# Nanobody substitutions against a Halobaculum output domain protein

The target is a halobacterial output domain-containing protein from Halobaculum: MNPDPAESVSVSYDPETGEYTGAFDPDVLDASIAVVEATAAIRREEPDRHAPLFEVIDPDALDRICDRSGDDDVHVEFSYLDHRVLVRSGGEISIAPIPSE

The starting binder is a 124-residue nanobody: QVQLQESGGGLVQAGGSLRLSCAASGRTSSLFYMGWFRQAPGKEREFVAAISLEYGYTYDADSVKGRFAISRDNAKNTVYLQMNSLKPEDTAVYYCAARSLPKTMRGVEDVDYWGQGTQVTVSS

A model of the two together, with the target as the first chain:
Amino acid sequence: MNPDPAESVSVSYDPETGEYTGAFDPDVLDASIAVVEATAAIRREEPDRHAPLFEVIDPDALDRICDRSGDDDVHVEFSYLDHRVLVRSGGEISIAPIPSE
Amino acid sequence: QVQLQESGGGLVQAGGSLRLSCAASGRTSSLFYMGWFRQAPGKEREFVAAISLEYGYTYDADSVKGRFAISRDNAKNTVYLQMNSLKPEDTAVYYCAARSLPKTMRGVEDVDYWGQGTQVTVSS
């Protein structure tokens, strides 16, 4: 996997909130891929070593929600690889570890 | 600089099955998605199915969901469309399609490379 203008999602960590935030361009990158790539970067593992995203959410449904231009009130929240993931229409992404019990 | 070659089309009775193959050659490392579109006589070319080459996520049109299954063999740069429970309305030219962006194909405007097409005819 080599660098590609549409391939990577950069996330920034906020130590006060414990959240990673980032953005992607939904016109050139599917939200499902953005989530997998960002989560893998946070976990420092390759995406193909993780449980597949479709075990927790339908990638097609997620991608369609994020393609709805002009609807920035819509978001999806779900758990993936022990992280809470929030994806907003228009390409904002937030990822935080879920506290263990 | 990517070539797509379909195979596996033909004549089949309603209720039957057929498996299409599409082999990619050339700069295949630039591809993120491969899939299938179809065009029936007098109709517009329409999306059938796509698969993410890296992640294996599949995307199916509602009209074929549950009957068709797309799969991949990355070692061979090939995708397959397994078509089951075929109906006369599935009769069409099936085109392999590929995209070099990590965003799935949903319409013809999303496709970067097309195959030549293979005829599938479903008789009653």

The site spans helices and loops of the target. It mixes acidic residues, including Asp30, Glu37, Asp60, Asp63 and Asp67, with nonpolar ones such as Val28, Ile33, Val36 and Pro59. Numbering is sequential along each chain and follows no antibody scheme.

All structures and binding outcomes here are computed, and none has been checked by experiment. Each design makes one substitution in the parent sequence, meaning the best so far, and is compared with it.

## Design 1: R106Q

Binder Arg106, in CDR3, forms a salt bridge with target Asp60 and lies against the like-charged Arg64. What happens with neutral glutamine here?

Result: The design is a poorer predicted binder. It has no reliable docked structure to inspect, but glutamine cannot form a salt bridge, and that loss may outweigh any relief from repulsion.

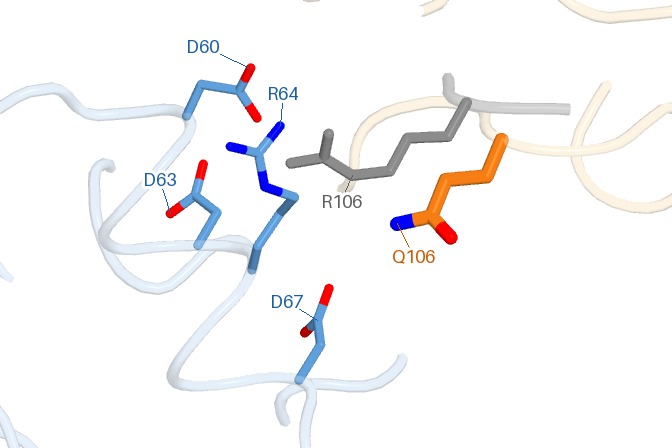
R106Q near target Asp60, Asp63, Arg64 and Asp67, with the old side chain in gray, the new one in orange and target residues in blue. Only one of the repeated predictions is pictured each time, with dashes for its possible hydrogen bonds; the text goes by what most predictions agree on, which may be fewer bonds.

## Design 2: R106K

Lysine preserves the positive charge that binder Arg106 offers target Asp60. How does it compare?

Result: This design is expected to be a weaker binder, and its placement is also uncertain. Charge alone seems insufficient, perhaps because arginine's broad guanidinium group can hydrogen-bond in more directions.

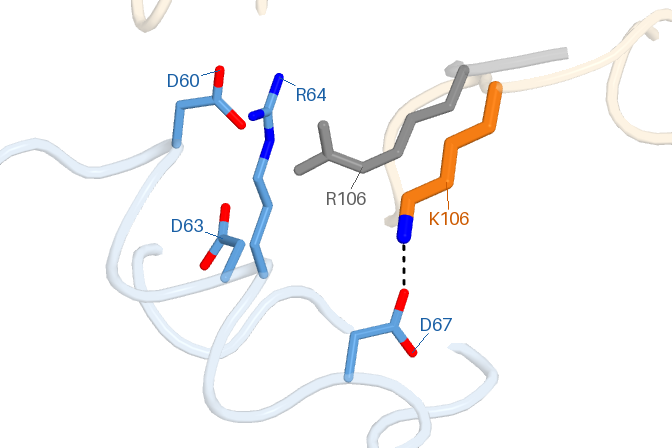
R106K near target Asp60, Asp63, Arg64 and Asp67.

## Design 3: P102R

Binder Pro102, in CDR3, touches target Ala6 and Leu29 and shares a backbone hydrogen bond with Asp30. What does a long, charged arginine do here?

Result: The design is a better predicted binder and becomes the parent sequence. Arg102 keeps the Leu29 and Asp30 contacts, gives up Ala6, and adds packing on Ile33, a hydrogen bond to the Glu7 backbone and a salt bridge with Glu37. Binder Tyr59 also gains packing on target Asp63. Arginine probably suits this spot because its stem covers nonpolar surface while its tip reaches an acid.

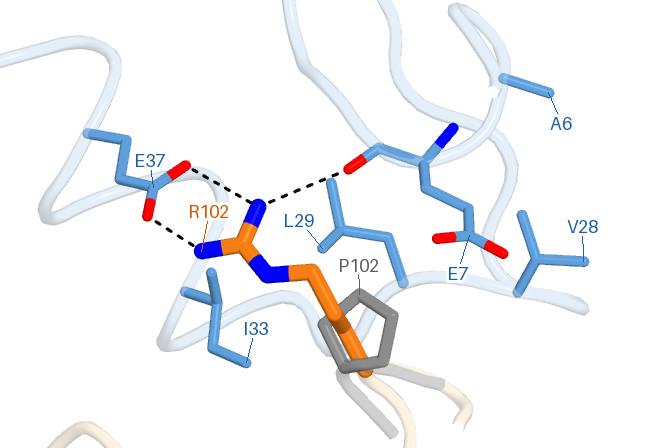
P102R among target Ala6, Glu7, Val28, Leu29, Ile33 and Glu37.

## Design 4: T104R

Binder Thr104, in CDR3, hydrogen-bonds to target Asp30 through its backbone. How does the acidic site take another arginine?

Result: A weaker binder is expected. Arg104 keeps the backbone bond and gains a salt bridge with target Asp60, but binder Tyr57 loses target Ser32 and binder Tyr59 loses its hold on Asp63. The larger side chain may unsettle CDR2, costing more than the new bridge provides.

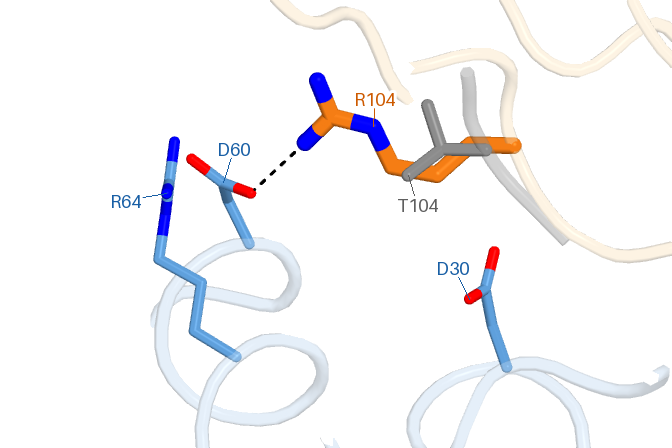
T104R near target Asp30, Asp60 and Arg64.

## Design 5: Y33L

Binder Tyr33, in CDR1, hydrogen-bonds to target Asp30. What follows from putting leucine there?

Result: The design is a far poorer predicted binder, with no dependable placement on the target. Leucine has neither the ring nor the hydroxyl, so the bond to Asp30 is a likely casualty.

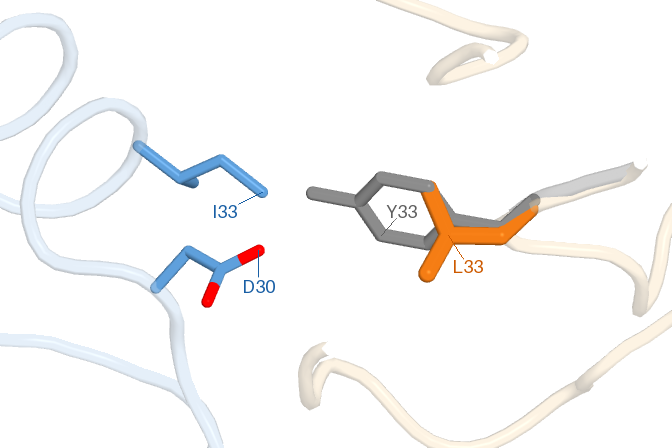
Y33L, overlaid on the parent's pose, beside target Asp30 and Ile33.

## Design 6: R106K

In the present parent sequence, binder Arg106 bridges both Asp60 and Asp67 of the target and rests against Arg64. How does lysine fare in this setting?

Result: It is expected to be a much weaker binder. Lys106 retains the Asp60 bridge and stays near the positive charge of Arg64, but loses both the Asp67 bridge and the packing on Arg64. Its compact amino group apparently cannot span the two acids.

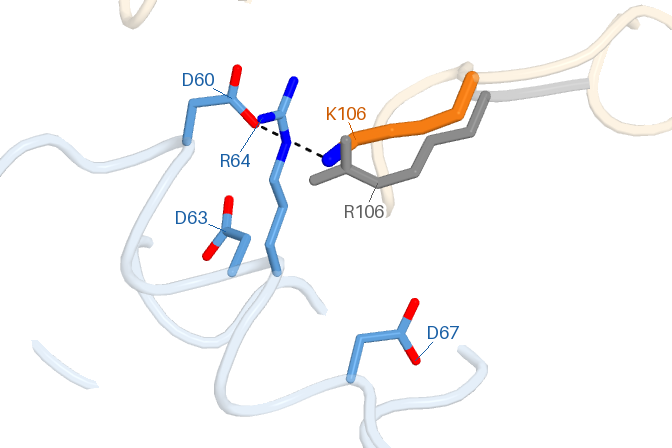
R106K beside target Asp60, Asp63, Arg64 and Asp67.

## Design 7: R102M

Binder Arg102 bonds with target Glu7, Asp30 and Glu37 and lies against Leu29 and Ile33. What happens with methionine, also long but uncharged?

Result: Methionine makes a much poorer predicted binder. It keeps Leu29 and the Asp30 backbone bond and touches Pro5, but loses Glu7, Ile33 and Glu37. Binder Arg106 also lets go of target Asp67, and binder Tyr59 stops packing on Asp63. Together with the proline comparison, this suggests that the charged tip matters as well as length.

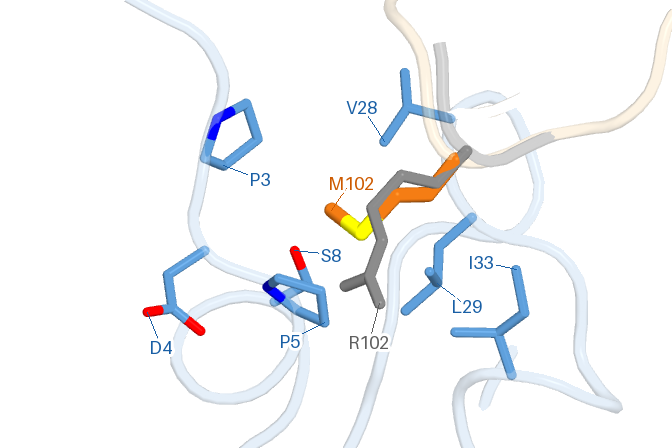
R102M near target Pro3, Pro5, Val28, Leu29 and Ile33.

## Design 8: Y55W

Binder Tyr55, in CDR2, sits against target Ile33, Val36 and Pro47 and hydrogen-bonds to Glu37. What is the effect of tryptophan's larger ring?

Result: The design is expected to be a far weaker binder. Trp55 touches the same three nonpolar residues but loses the Glu37 bond, while binder Tyr57 and Tyr59 lose packing on target Ser32 and Asp63, respectively. The missing hydroxyl and the extra bulk may both contribute.

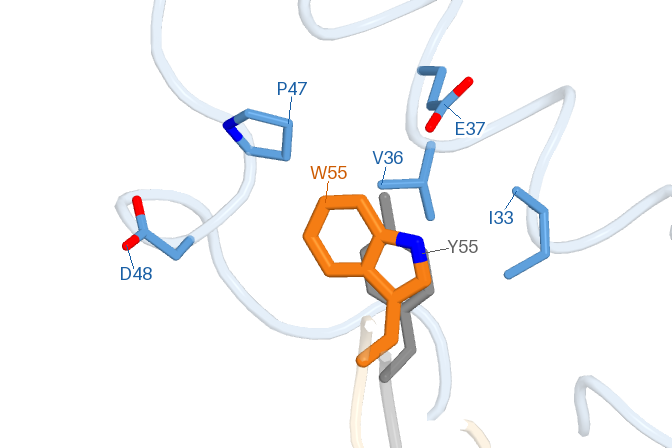
Y55W among target Ile33, Val36, Glu37, Pro47 and Asp48.

## Design 9: L101Y

Binder Leu101, in CDR3, rests on target Glu7 and Val28. How does tyrosine compare?

Result: This is a poorer predicted binder. Tyr101 makes no lasting contact with the target. Binder Tyr57 gains target Val36, but binder Tyr59 loses packing on Asp63. The rigid ring probably fits this spot less well than leucine's branched chain.

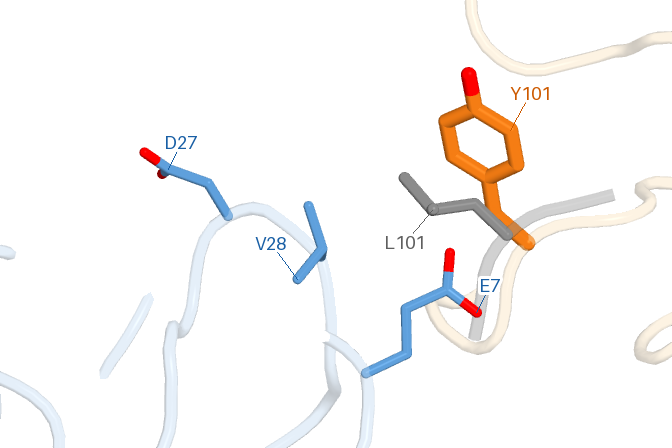
L101Y near target Glu7, Asp27 and Val28.

## Design 10: R106Y

Binder Arg106 pairs with target Asp60 and Asp67 and lies along Arg64. What does tyrosine, flat-ended but neutral, do in its place?

Result: The design is expected to be a weaker binder. Tyr106 packs on Arg64 without charge repulsion and hydrogen-bonds to Asp60, but both salt bridges are gone. One neutral bond seems an incomplete replacement for them.

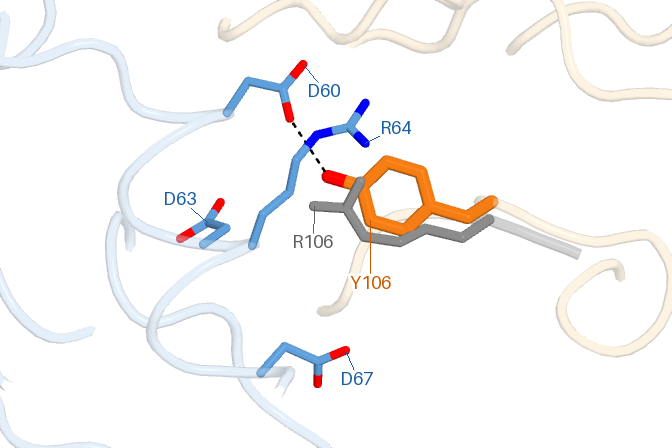
R106Y beside target Asp60, Asp63, Arg64 and Asp67.

## Design 11: L101N

Asparagine is close in size to binder Leu101, which touches target Glu7 and Val28, but it is polar. How does the exchange play out?

Result: It gives a far poorer predicted binder. Asn101 only grazes Glu7 and leaves Val28. Binder Tyr57 trades target Ser32 for Val36, and binder Tyr59 and Arg102 lose packing on target Asp63 and Ile33, respectively. Nonpolar character appears to matter here alongside shape.

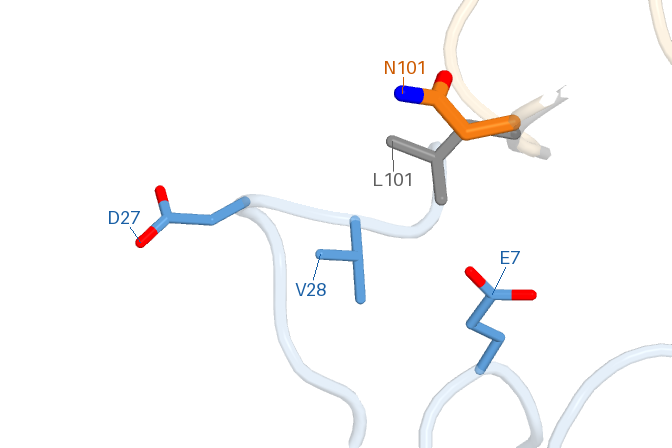
L101N near target Glu7, Asp27 and Val28.

## Design 12: Y57F

Binder Tyr57, in CDR2, contacts target Ser32, Leu53, Phe54 and Pro59. What happens when its hydroxyl is removed?

Result: The design is expected to be a stronger binder and becomes the parent sequence. Phe57 keeps Ser32, Leu53 and Pro59, loses Phe54 and adds nothing, so the contacts do not explain the gain. Possibly a plain ring suits this mostly nonpolar patch, where the hydroxyl had no evident bonding partner.

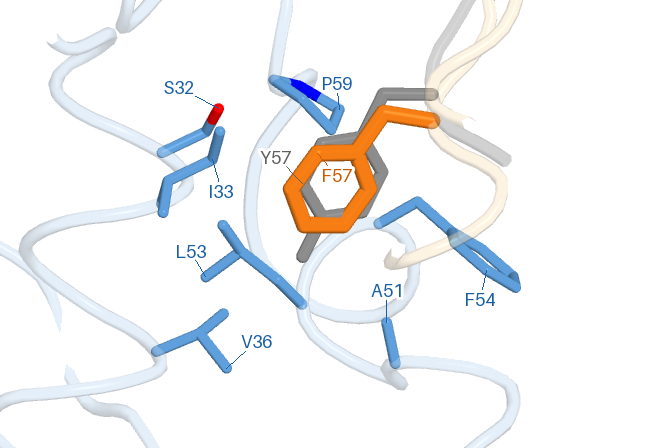
Y57F near target Ser32, Val36, Leu53, Phe54 and Pro59.

## Design 13: R106K

With Phe57 in the binder, Arg106 still bridges target Asp60 and Asp67 and touches Arg64. What does lysine give now?

Result: Once more the design is a poorer predicted binder. Lys106 keeps the Asp60 bridge and the nearby like charge, while losing Asp67 and the packing on Arg64. The same result in three backgrounds points to arginine's shape as well as its charge.

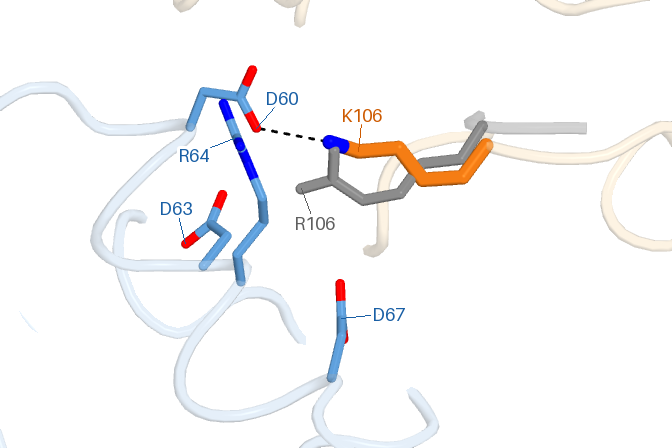
R106K with target Asp60, Asp63, Arg64 and Asp67.

## Design 14: Y55Q

Binder Tyr55 covers target Ile33, Val36, Glu37 and Pro47, with a hydrogen bond to Glu37. How does flexible, polar glutamine perform?

Result: Glutamine is expected to make a weaker binder. It reaches only Ile33 and Val36. Binder Tyr33 and Arg102 also lose target Ile33, and binder Leu101 loses Glu7. Since tryptophan misses the Glu37 bond too, tyrosine's combination of ring and hydroxyl seems to be what fits.

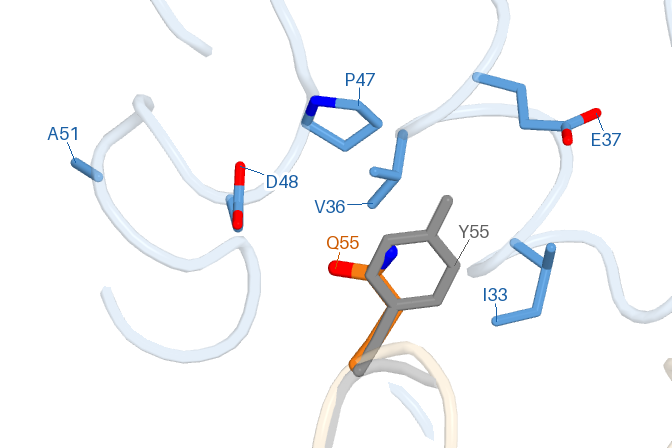
Y55Q among target Ile33, Val36, Glu37 and Pro47.

## Design 15: Y33D

Binder Tyr33 now both hydrogen-bonds to target Asp30 and touches target Ile33. What is the effect of aspartate?

Result: The design is a much poorer predicted binder. Asp33 holds no consistent contact with the target. Like leucine, it lacks tyrosine's reach and hydroxyl, and its negative charge may also be repelled by Asp30.

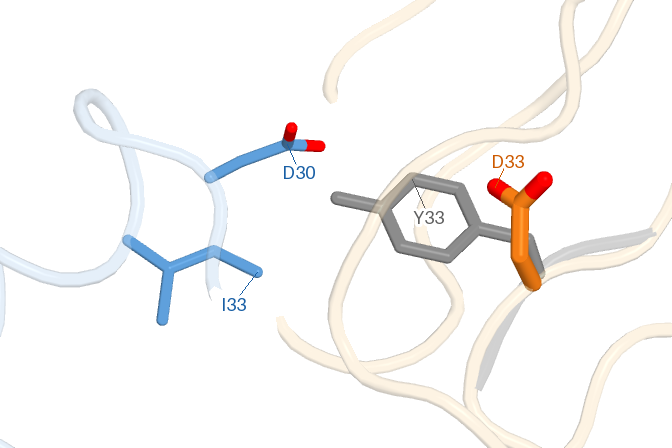
Y33D beside target Asp30 and Ile33.

## Design 16: L101S

Binder Leu101 continues to lie against target Glu7 and Val28. What happens with a small serine?

Result: A much weaker binder is expected. Ser101 just brushes Glu7 and misses Val28. Tyrosine, asparagine and serine all give up Val28, which suggests that leucine's fit against this residue is valuable.

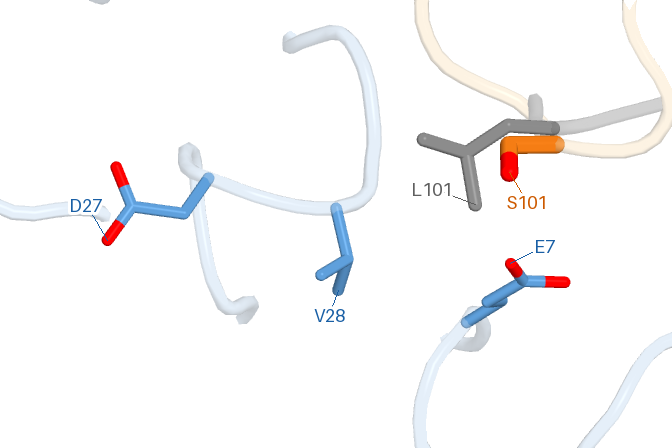
L101S near target Glu7, Asp27 and Val28.

## Design 17: K103Y

Binder Lys103, in CDR3, forms salt bridges with target Asp30 and Asp67, hydrogen-bonds to the Pro26 backbone and touches Asp27 and Val28. How does tyrosine fare here?

Result: The design is a far poorer predicted binder and settles into no trustworthy pose. A bulky neutral ring cannot supply either salt bridge, so a central anchor is probably lost.

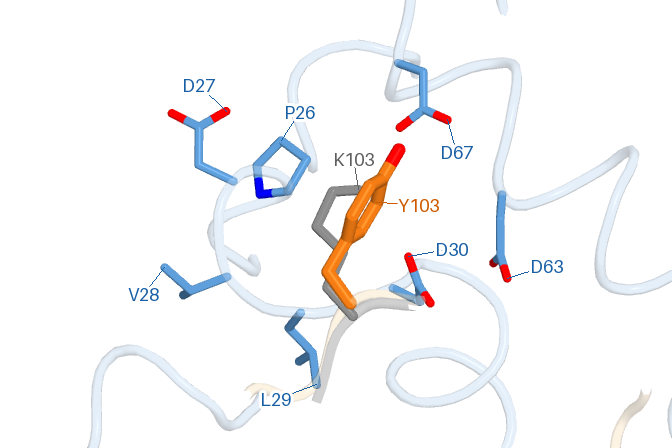
K103Y, overlaid on the parent's pose, among target Pro26, Asp27, Val28, Asp30 and Asp67.

## Design 18: F57R

Binder Phe57 rests on target Ser32, Leu53 and Pro59, with Asp63 nearby. What does arginine do at this position?

Result: It is expected to be a far weaker binder. Arg57 keeps Pro59, hydrogen-bonds to Ser32 and forms a salt bridge with Asp63, but leaves Leu53. Binder Tyr33, Tyr55 and Leu101 lose target Ile33, Val36 and Glu7, respectively. The new polar bonds apparently cannot repay the lost packing, consistent with phenylalanine's edge over tyrosine.

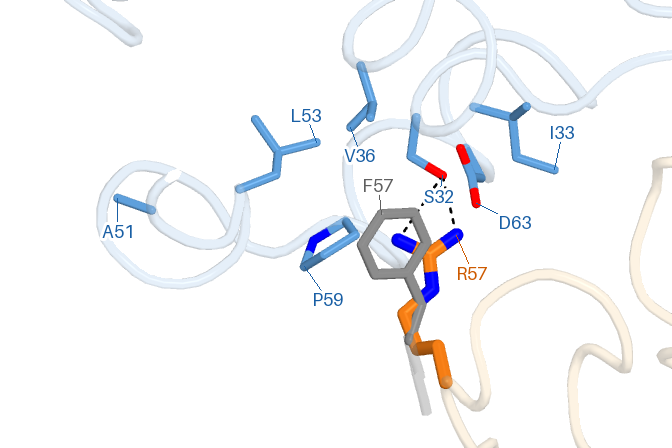
F57R near target Ser32, Leu53, Pro59 and Asp63.

## The best design

Design 12, carrying P102R and Y57F, is the best overall. It is a far better predicted binder than the starting nanobody, although its modelled interface is only moderately confident.

Its sequence is: QVQLQESGGGLVQAGGSLRLSCAASGRTSSLFYMGWFRQAPGKEREFVAAISLEYGFTYDADSVKGRFAISRDNAKNTVYLQMNSLKPEDTAVYYCAARSLRKTMRGVEDVDYWGQGTQVTVSS

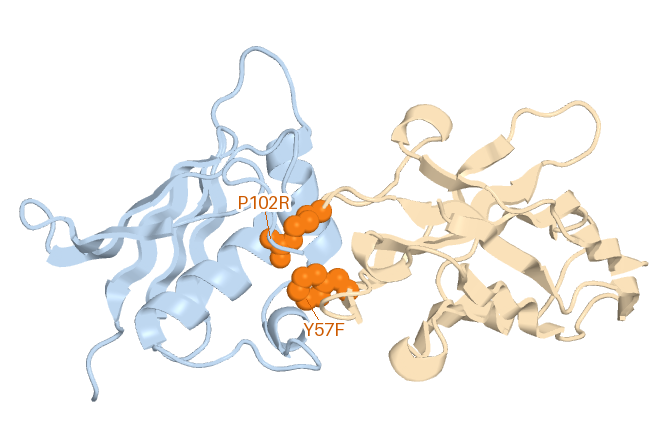
The final complex, with the target in pale blue, the binder in pale orange and the side chains that differ from the start as orange spheres.

## What this target wants from a binder

The predictions favor positive charges at particular CDR3 positions. Binder Arg102 reaches target Glu37, Lys103 joins Asp30 and Asp67, and Arg106 spans Asp60 and Asp67, which lysine at 106 does not manage. The backbones of binder residues 102 and 104 also hold target Asp30, and threonine is preferred to arginine at 104.

Around these charges, the predictions favor well-fitted rings and nonpolar side chains. Binder Tyr33 and Tyr55 combine packing on target Ile33 with hydrogen bonds to Asp30 and Glu37, respectively. Binder Phe57 suits the patch at target Leu53 and Pro59, and binder Leu101 fits against Val28. Binder Tyr59 bonds to target Asp63, though no substitution tests its importance.

They disfavor removing the CDR3 charges, replacing the tyrosines at binder positions 33 and 55, or putting polar or bulkier side chains at 101. They also disfavor adding arginine merely because the target is acidic: at binder positions 57 and 104, a new salt bridge comes with lost contacts elsewhere and a poorer predicted binder.